# Mutating a nanobody against a BON domain-containing protein

The target is a BON domain-containing protein from Motilibacter.

Target sequence: MSNWLTTARGNLVNLEQCVSIYVEQVPSDGAWGLRAEVVAGPANTVLGLGRFADEASARLALDAVRKRVAGLTSAHLDLRDEPSNW

Starting nanobody, numbered sequentially rather than by an antibody scheme: QVQLVESGGGLVQAGGSLRLSCAASGAIGRIRYMTWFRQAPGKEREFVAAVKLSSGSTTYLPSVKGRFTISRDNAKNTVYLQMSSLKPEDTAVYYCGGSYTDNPDDEDLIDYWGQGTQVTVSS

In silico complex, binder last:
Amino acid sequence: MSNWLTTARGNLVNLEQCVSIYVEQVPSDGAWGLRAEVVAGPANTVLGLGRFADEASARLALDAVRKRVAGLTSAHLDLRDEPSNW
Amino acid sequence: QVQLVESGGGLVQAGGSLRLSCAASGAIGRIRYMTWFRQAPGKEREFVAAVKLSSGSTTYLPSVKGRFTISRDNAKNTVYLQMSSLKPEDTAVYYCGGSYTDNPDDEDLIDYWGQGTQVTVSS
């Protein structure tokens, strides 16, 4: 089974195609984004995976991705299941 | 820091045309998409159009496709929204946005916003 993540908007992202996954503060309002660079042909694509109210929440989400990629969890990772972070 | 300044809004009769401009300044090198959103009174902000700055590739809200055209002028760091065949339903505040991501239609992933410009289409 491929390592897929459901983003906050309900899209699916294949974690095996990610070059990097990181958190970054959104300049316009100070929220924090979980973002991924994904292999897409000759140039990579940058996707937003989720948006969080603070850095700690974003880093918890990144840690959940790390555990899923590392095989430490087996449940499908669905970022829509964290609505209190919006 | 990035600043986005919209201009070109106004009052126009149904069937008319209007061109919006969004001038970008500052550290714009990380912006991947410039996008237009709009918000009518009492409604949520909605995506209208976007252009990828590296390729010129465009995406449109289906209800405006064929009537609105987004374009860019790289020399002026400016993006335009040419609106034609305007309808009263197009009345809204139009916001320019800049995104570091390739999700140009998701308002939650817009990294910079302009202050907006009012477009009013009378019947």
């Amino acid at each position: 089974m491929s390592n897929w993540l459901t983003t906050a908007r309900g899209n699916l992202v294949n974690l095996e195609q990610c070059v990097s996954i990181y958190v970054e503060q959104v300049p316009s309002d100070g929220a924090w984004g979980l973002r991924a660079e994904v292999v897409a042909g000759p140039a990579n694509t940058v996707l937003g995976l989720g948006r969080f109210a603070d850095e700690a929440s974003a880093r918890l989400a990144l840690d959940a991705v790390r555990k899923r990629v590392a095989g430490l969890t087996s449940a499908h990772l669905d970022l829509r299941d964290e609505p209190s972070n919006w | 820091q990035v600043q986005l300044v919209e201009s070109g809004g106004g009052l126009v009769q149904a069937g008319g045309s209007l061109r919006l401009s969004c001038a970008a300044s500052g550290a714009i090198g990380r912006i991947r998409y410039m996008t237009w959103f709009r918000q009518a009174p009492g409604k949520e902000r909605e995506f209208v159009a976007a252009v990828k700055l590296s390729s010129g590739s465009t995406t449109y809200l289906p209800s405006v496709k064929g009537r609105f055209t987004i374009s860019r002028d790289n020399a002026k760091n400016t993006v335009y929204l040419q609106m034609s065949s305007l309808k009263p339903e197009d009345t809204a505040v139009y916001y320019c946005g800049g995104s570091y991501t390739d999700n140009p239609d998701d308002e939650d992933l817009i990294d910079y916003w302009g202050q907006g410009t009012q477009v009013t289409v009378s019947s």

All structures and outcomes here are computed predictions that no experiment has verified.

1. What does N103D+D105S do in the binder's CDR3, where N103 hydrogen-bonds to the backbone of target G48 and D105 grazes target R9? Prediction: A gain, making this the best design so far. Neither new residue keeps a steady contact. Target R9 acquires a salt bridge to binder D108 and loses its packing against binder D106. Moving a negative charge along the loop may favor the new bridge, but neither mutation can be credited alone.

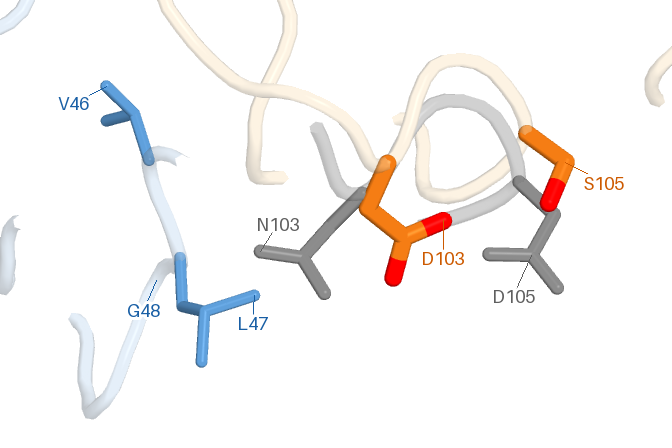
N103D+D105S with target V46, L47 and G48; old side chains are gray, new ones orange and target residues blue. Here and below, any dashes link polar atoms that lie close in one sampled model; the text goes by what most predictions agree on, which may be fewer bonds.

2. Binder D108 now pairs with target R9 and meets target R51 through packing and a backbone hydrogen bond, while the backbone of binder I110 bonds to target S28. How does D108G+I110L fare? Prediction: A loss against the best design so far. L110 keeps the backbone bond, but G108 only brushes target R9. The missing aspartate contacts are the likelier cause, though the mutations are not tested separately.

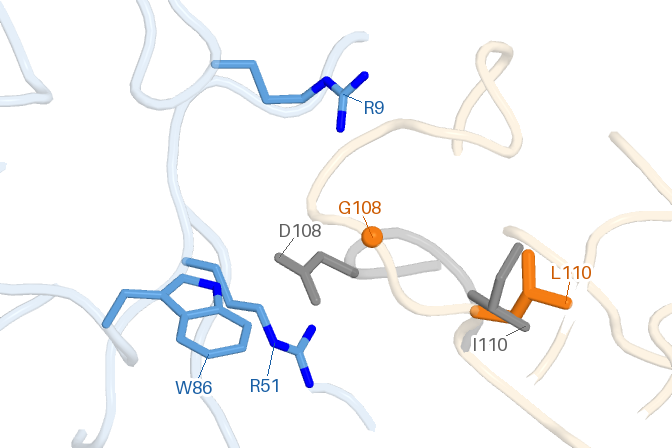
D108G+I110L with target R9, R51 and W86.

3. What about Y100G+D108E, which removes a CDR3 ring lying against target E24 and lengthens the acid that meets target R9 and R51? Prediction: This variant brings a loss. G100 has little contact, and E108 holds target R51 but loses the bridge to R9. Binder D106 settles against target R9, while like charges approach each other: binder R30 and target R35, binder D111 and target E24. Lost contacts and repulsion could both contribute.

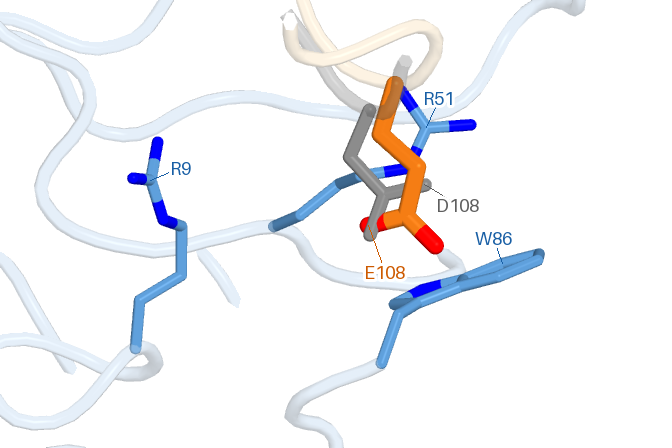
D108E with target R9, R51 and W86.

4. In CDR1, R32 hydrogen-bonds to the backbone of target N44 and rests on target V46. What follows from R32W? Prediction: A large loss, with no reliable placement of the nanobody. A rigid, bulky ring probably cannot reproduce arginine's flexible reach to the target backbone.

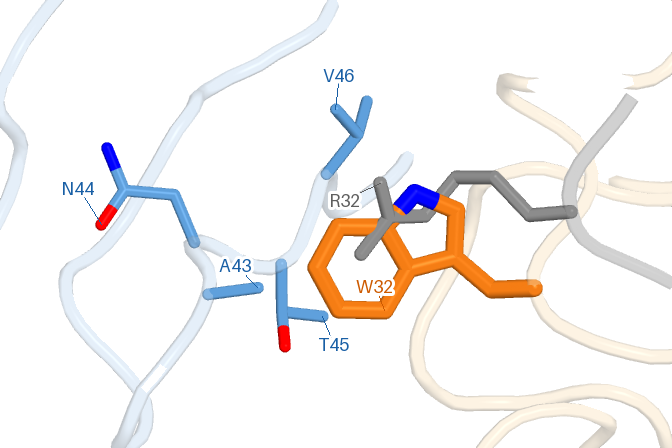
R32W with target A43, N44, T45 and V46.

5. How does R30H fare, given that this CDR1 arginine forms a salt bridge with target E24? Prediction: The loss is large, and the binding geometry becomes uncertain. Histidine is shorter and mostly neutral, so it likely cannot sustain the bridge.

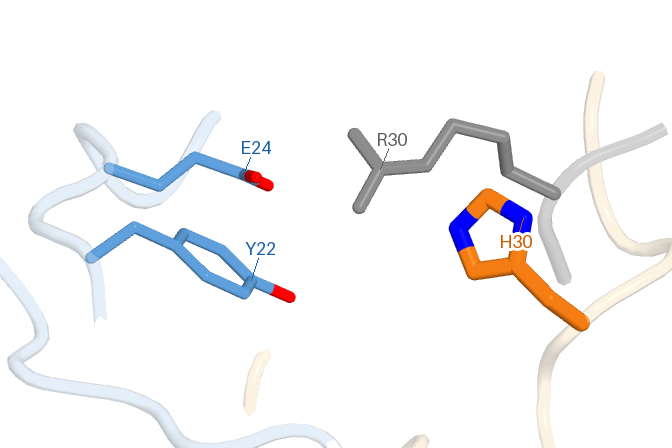
R30H with target Y22 and E24.

6. D102 in CDR3 sits against target T45 and hydrogen-bonds to the backbone of target V46 through both its backbone and its side chain. What does D102E do? Prediction: It gives a large loss, and the complex cannot be modelled with confidence. The charge is unchanged, which suggests that the extra length spoils a close fit to this target strand.

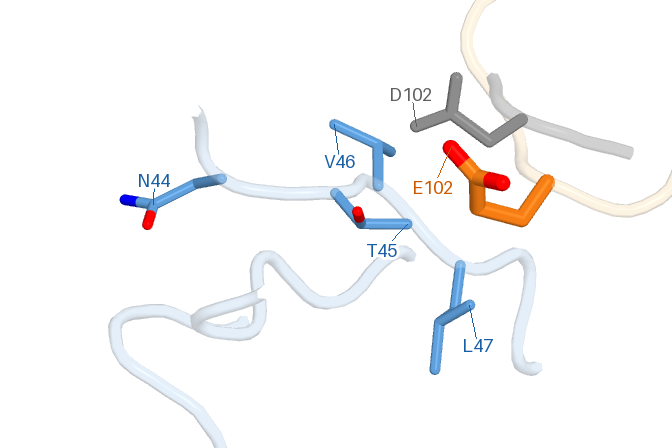
D102E with target N44, T45, V46 and L47.

7. What happens when Y100W enlarges the binder ring lying against target E24? Prediction: A large loss. No dependable arrangement emerges, so contacts cannot explain it, although tryptophan may be too broad for the space.

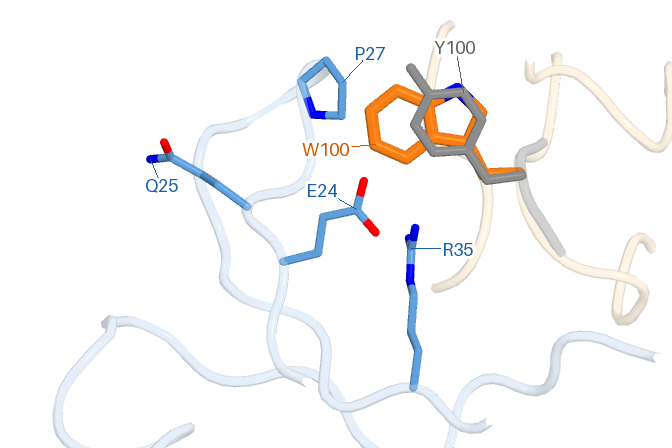
Y100W with target E24, Q25, P27 and R35.

8. L109 in CDR3 lies over target G48. What is the effect of L109F? Prediction: Essentially no change, so leucine stays. F109 covers target G48 and G50, binder D103 bonds to the G48 backbone, and binder D106 leans on target R9. A backbone bond to target S28 passes from binder I110 to D111. These adjustments apparently add up to little.

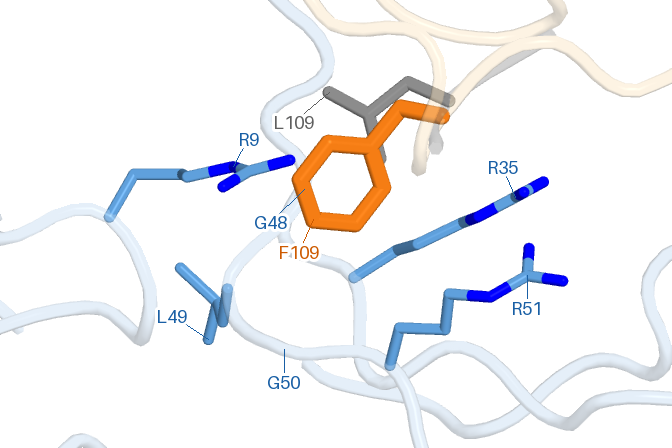
L109F with target R9, R35, G48, L49, G50 and R51.

9. What if D102N puts a neutral amide in place of the binder acid that contacts target T45 and V46? Prediction: A large loss follows, leaving the nanobody's position unresolved. Asparagine is about the same size, so the charge or hydrogen-bonding pattern of the carboxylate probably matters.

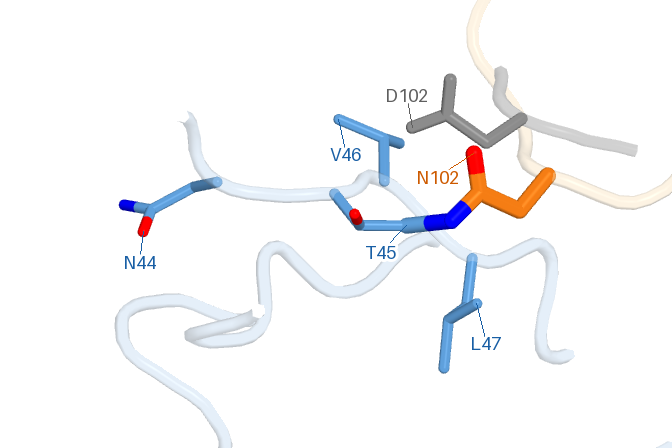
D102N with target N44, T45, V46 and L47.

10. Binder D102 also pairs backbone to backbone with target V46. How does D102P fare? Prediction: The result is a large loss, without a trustworthy model of the complex. Proline has neither a backbone NH nor a carboxylate and restricts the loop's shape, any of which could disrupt the hold on the strand.

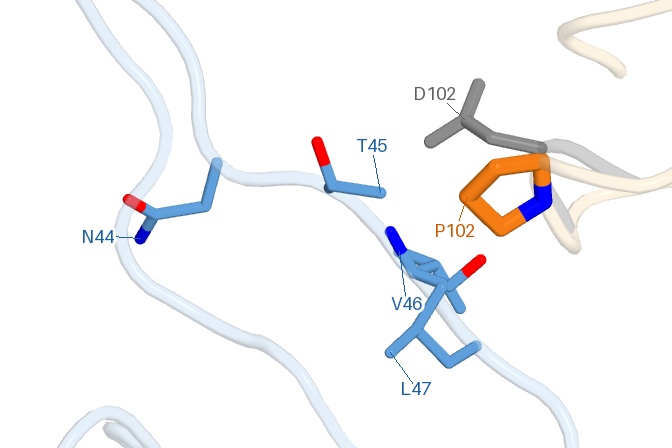
D102P laid onto the earlier design's pose, with target N44, T45, V46 and L47.

11. D111 in CDR3 touches target P27, shares a backbone hydrogen bond with target S28 and forms a salt bridge with target R35. What does D111G do? Prediction: A large loss, and no clear binding mode. Glycine cannot make the bridge and may also loosen the loop.

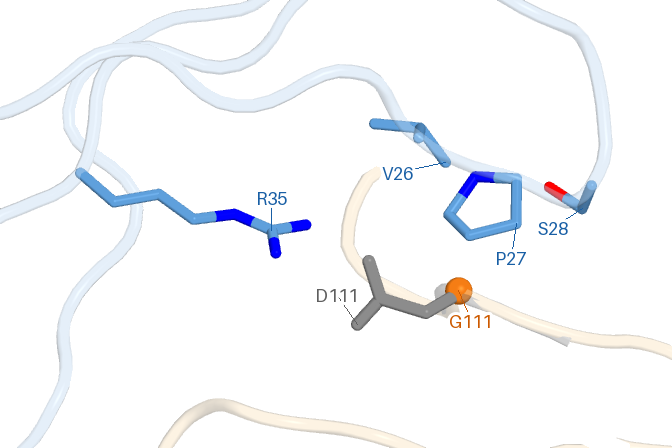
D111G laid onto the earlier design's pose, with target V26, P27, S28 and R35.

12. What comes of Y100E, which replaces the binder ring beside target E24 with an acid? Prediction: A loss. E100 forms a salt bridge with target R35 but also lies close to E24, while binder D106 rests against target R9. Repulsion between the acids, along with removal of the ring, may outweigh the new bridge.

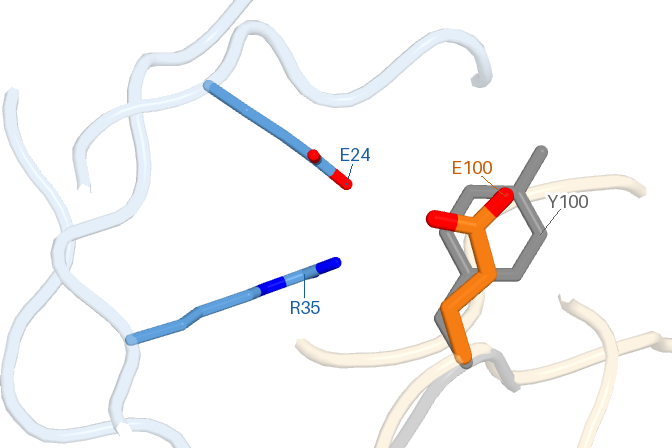
Y100E with target E24 and R35.

13. What comes of Y100K, which replaces that same ring beside target E24 with a base? Prediction: A gain, and Y100K joins N103D+D105S in the best design so far. K100 forms a salt bridge with target E24, although it sits near the positive target R35. The contrast with Y100E suggests that complementing E24 matters more here than complementing R35.

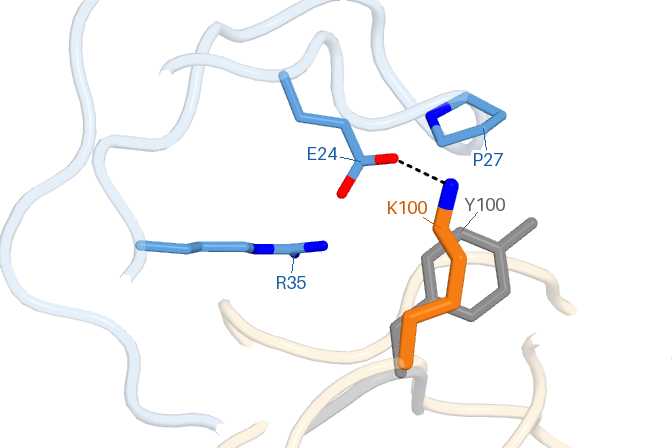
Y100K with target E24, P27 and R35.

14. S57 in CDR2 has no lasting contact with the target, while T101 in CDR3 nestles against target R35 and V46. How does S57A+T101S fare? Prediction: The variant suffers a large loss and cannot be placed reliably. Losing threonine's methyl group may weaken packing or loosen the loop, but an indirect effect of S57A cannot be excluded.

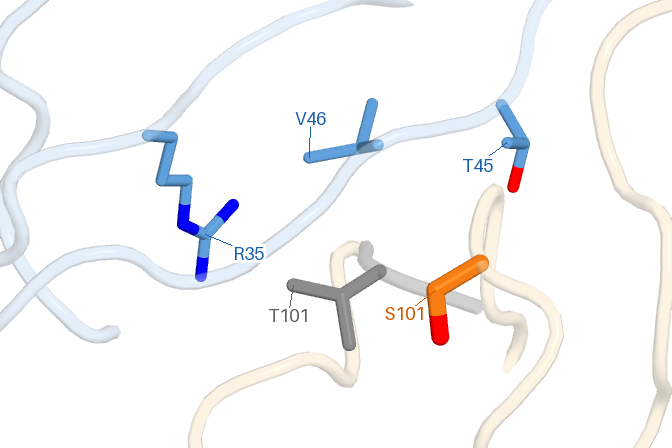
T101S with target R35, T45 and V46.

15. What does L109W do in place of the binder leucine over target G48? Prediction: It yields a gain and is carried into the best design so far. W109 spreads across target V26, G33, R35, G48, G50 and R51. The glycines probably leave a shallow, open patch on these strands that tryptophan covers more fully than leucine or phenylalanine.

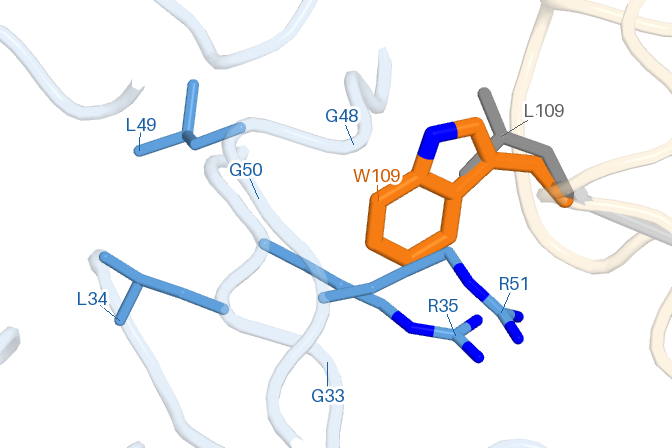
L109W with target G33, L34, R35, G48, L49, G50 and R51.

16. What happens when D102Y puts a ring where the binder's aspartate meets target T45 and V46? Prediction: A large loss. Y102 retains the backbone pairing with target V46 and touches target L47, but the side-chain hydrogen bond and the T45 contact disappear. Binder T101 gains a hydrogen bond to target R35 and contact with L47, and binder K100 is no longer close to R35. These changes seemingly cannot make up for aspartate's fit.

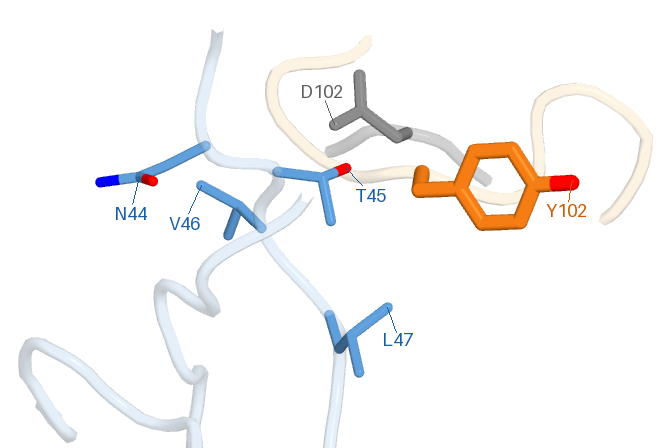
D102Y with target N44, T45, V46 and L47.

17. Binder K100 pairs with target E24 near target R35, and binder W109 covers the glycine-rich patch. What is the effect of K100L+W109E? Prediction: The loss is large. L100 only skims target E24, R35 and V46, E109 forms a salt bridge with R35, and binder D106 presses on target R9. Giving up both lysine's bridge and tryptophan's broad packing is the likely cause, though their shares are unknown.

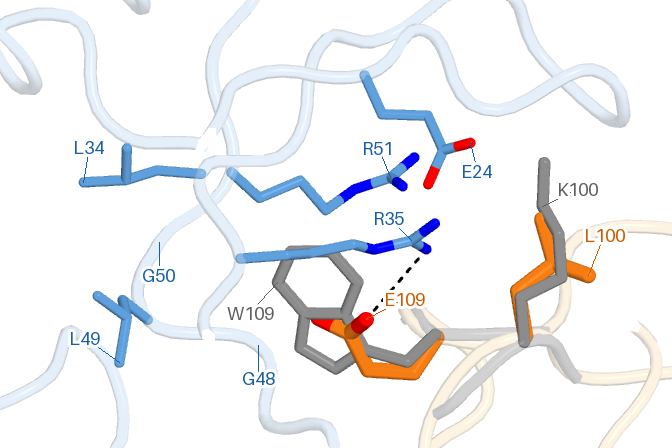
K100L+W109E with target E24, L34, R35, G48, L49, G50 and R51.

The best design overall carries Y100K+N103D+D105S+L109W. It shows a large predicted gain over the start and has a confidently modelled interface.

Final sequence: QVQLVESGGGLVQAGGSLRLSCAASGAIGRIRYMTWFRQAPGKEREFVAAVKLSSGSTTYLPSVKGRFTISRDNAKNTVYLQMSSLKPEDTAVYYCGGSKTDDPSDEDWIDYWGQGTQVTVSS

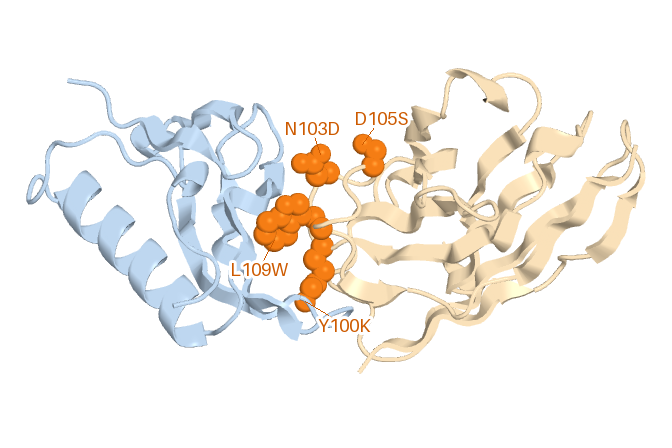
The final complex, with the target pale blue, the binder pale orange and side chains that differ from the start as orange spheres.

The predictions favor a binder whose CDR3 fits closely along the target's strands. They favor aspartate at binder position 102, bonded to the backbone of target V46, and tryptophan at 109, over target G33, G48 and G50. Charge pairs surround these contacts: binder R30 and K100 with target E24, binder D106 and D108 with target R9, and binder D111 with target R35. Arginine is also favored at binder position 32, beside target N44 and V46. Support for binder T101, D103, S105 and D108 comes only from combined mutations, and D106 is never varied.

In the binder, the predictions argue against replacing D102, even with glutamate or asparagine, and against histidine at 30, tryptophan at 32, glycine at 111, and glutamate or tryptophan at 100. Among the positions tried, a large ring helps only at 109, where the target's glycines appear to leave room for it.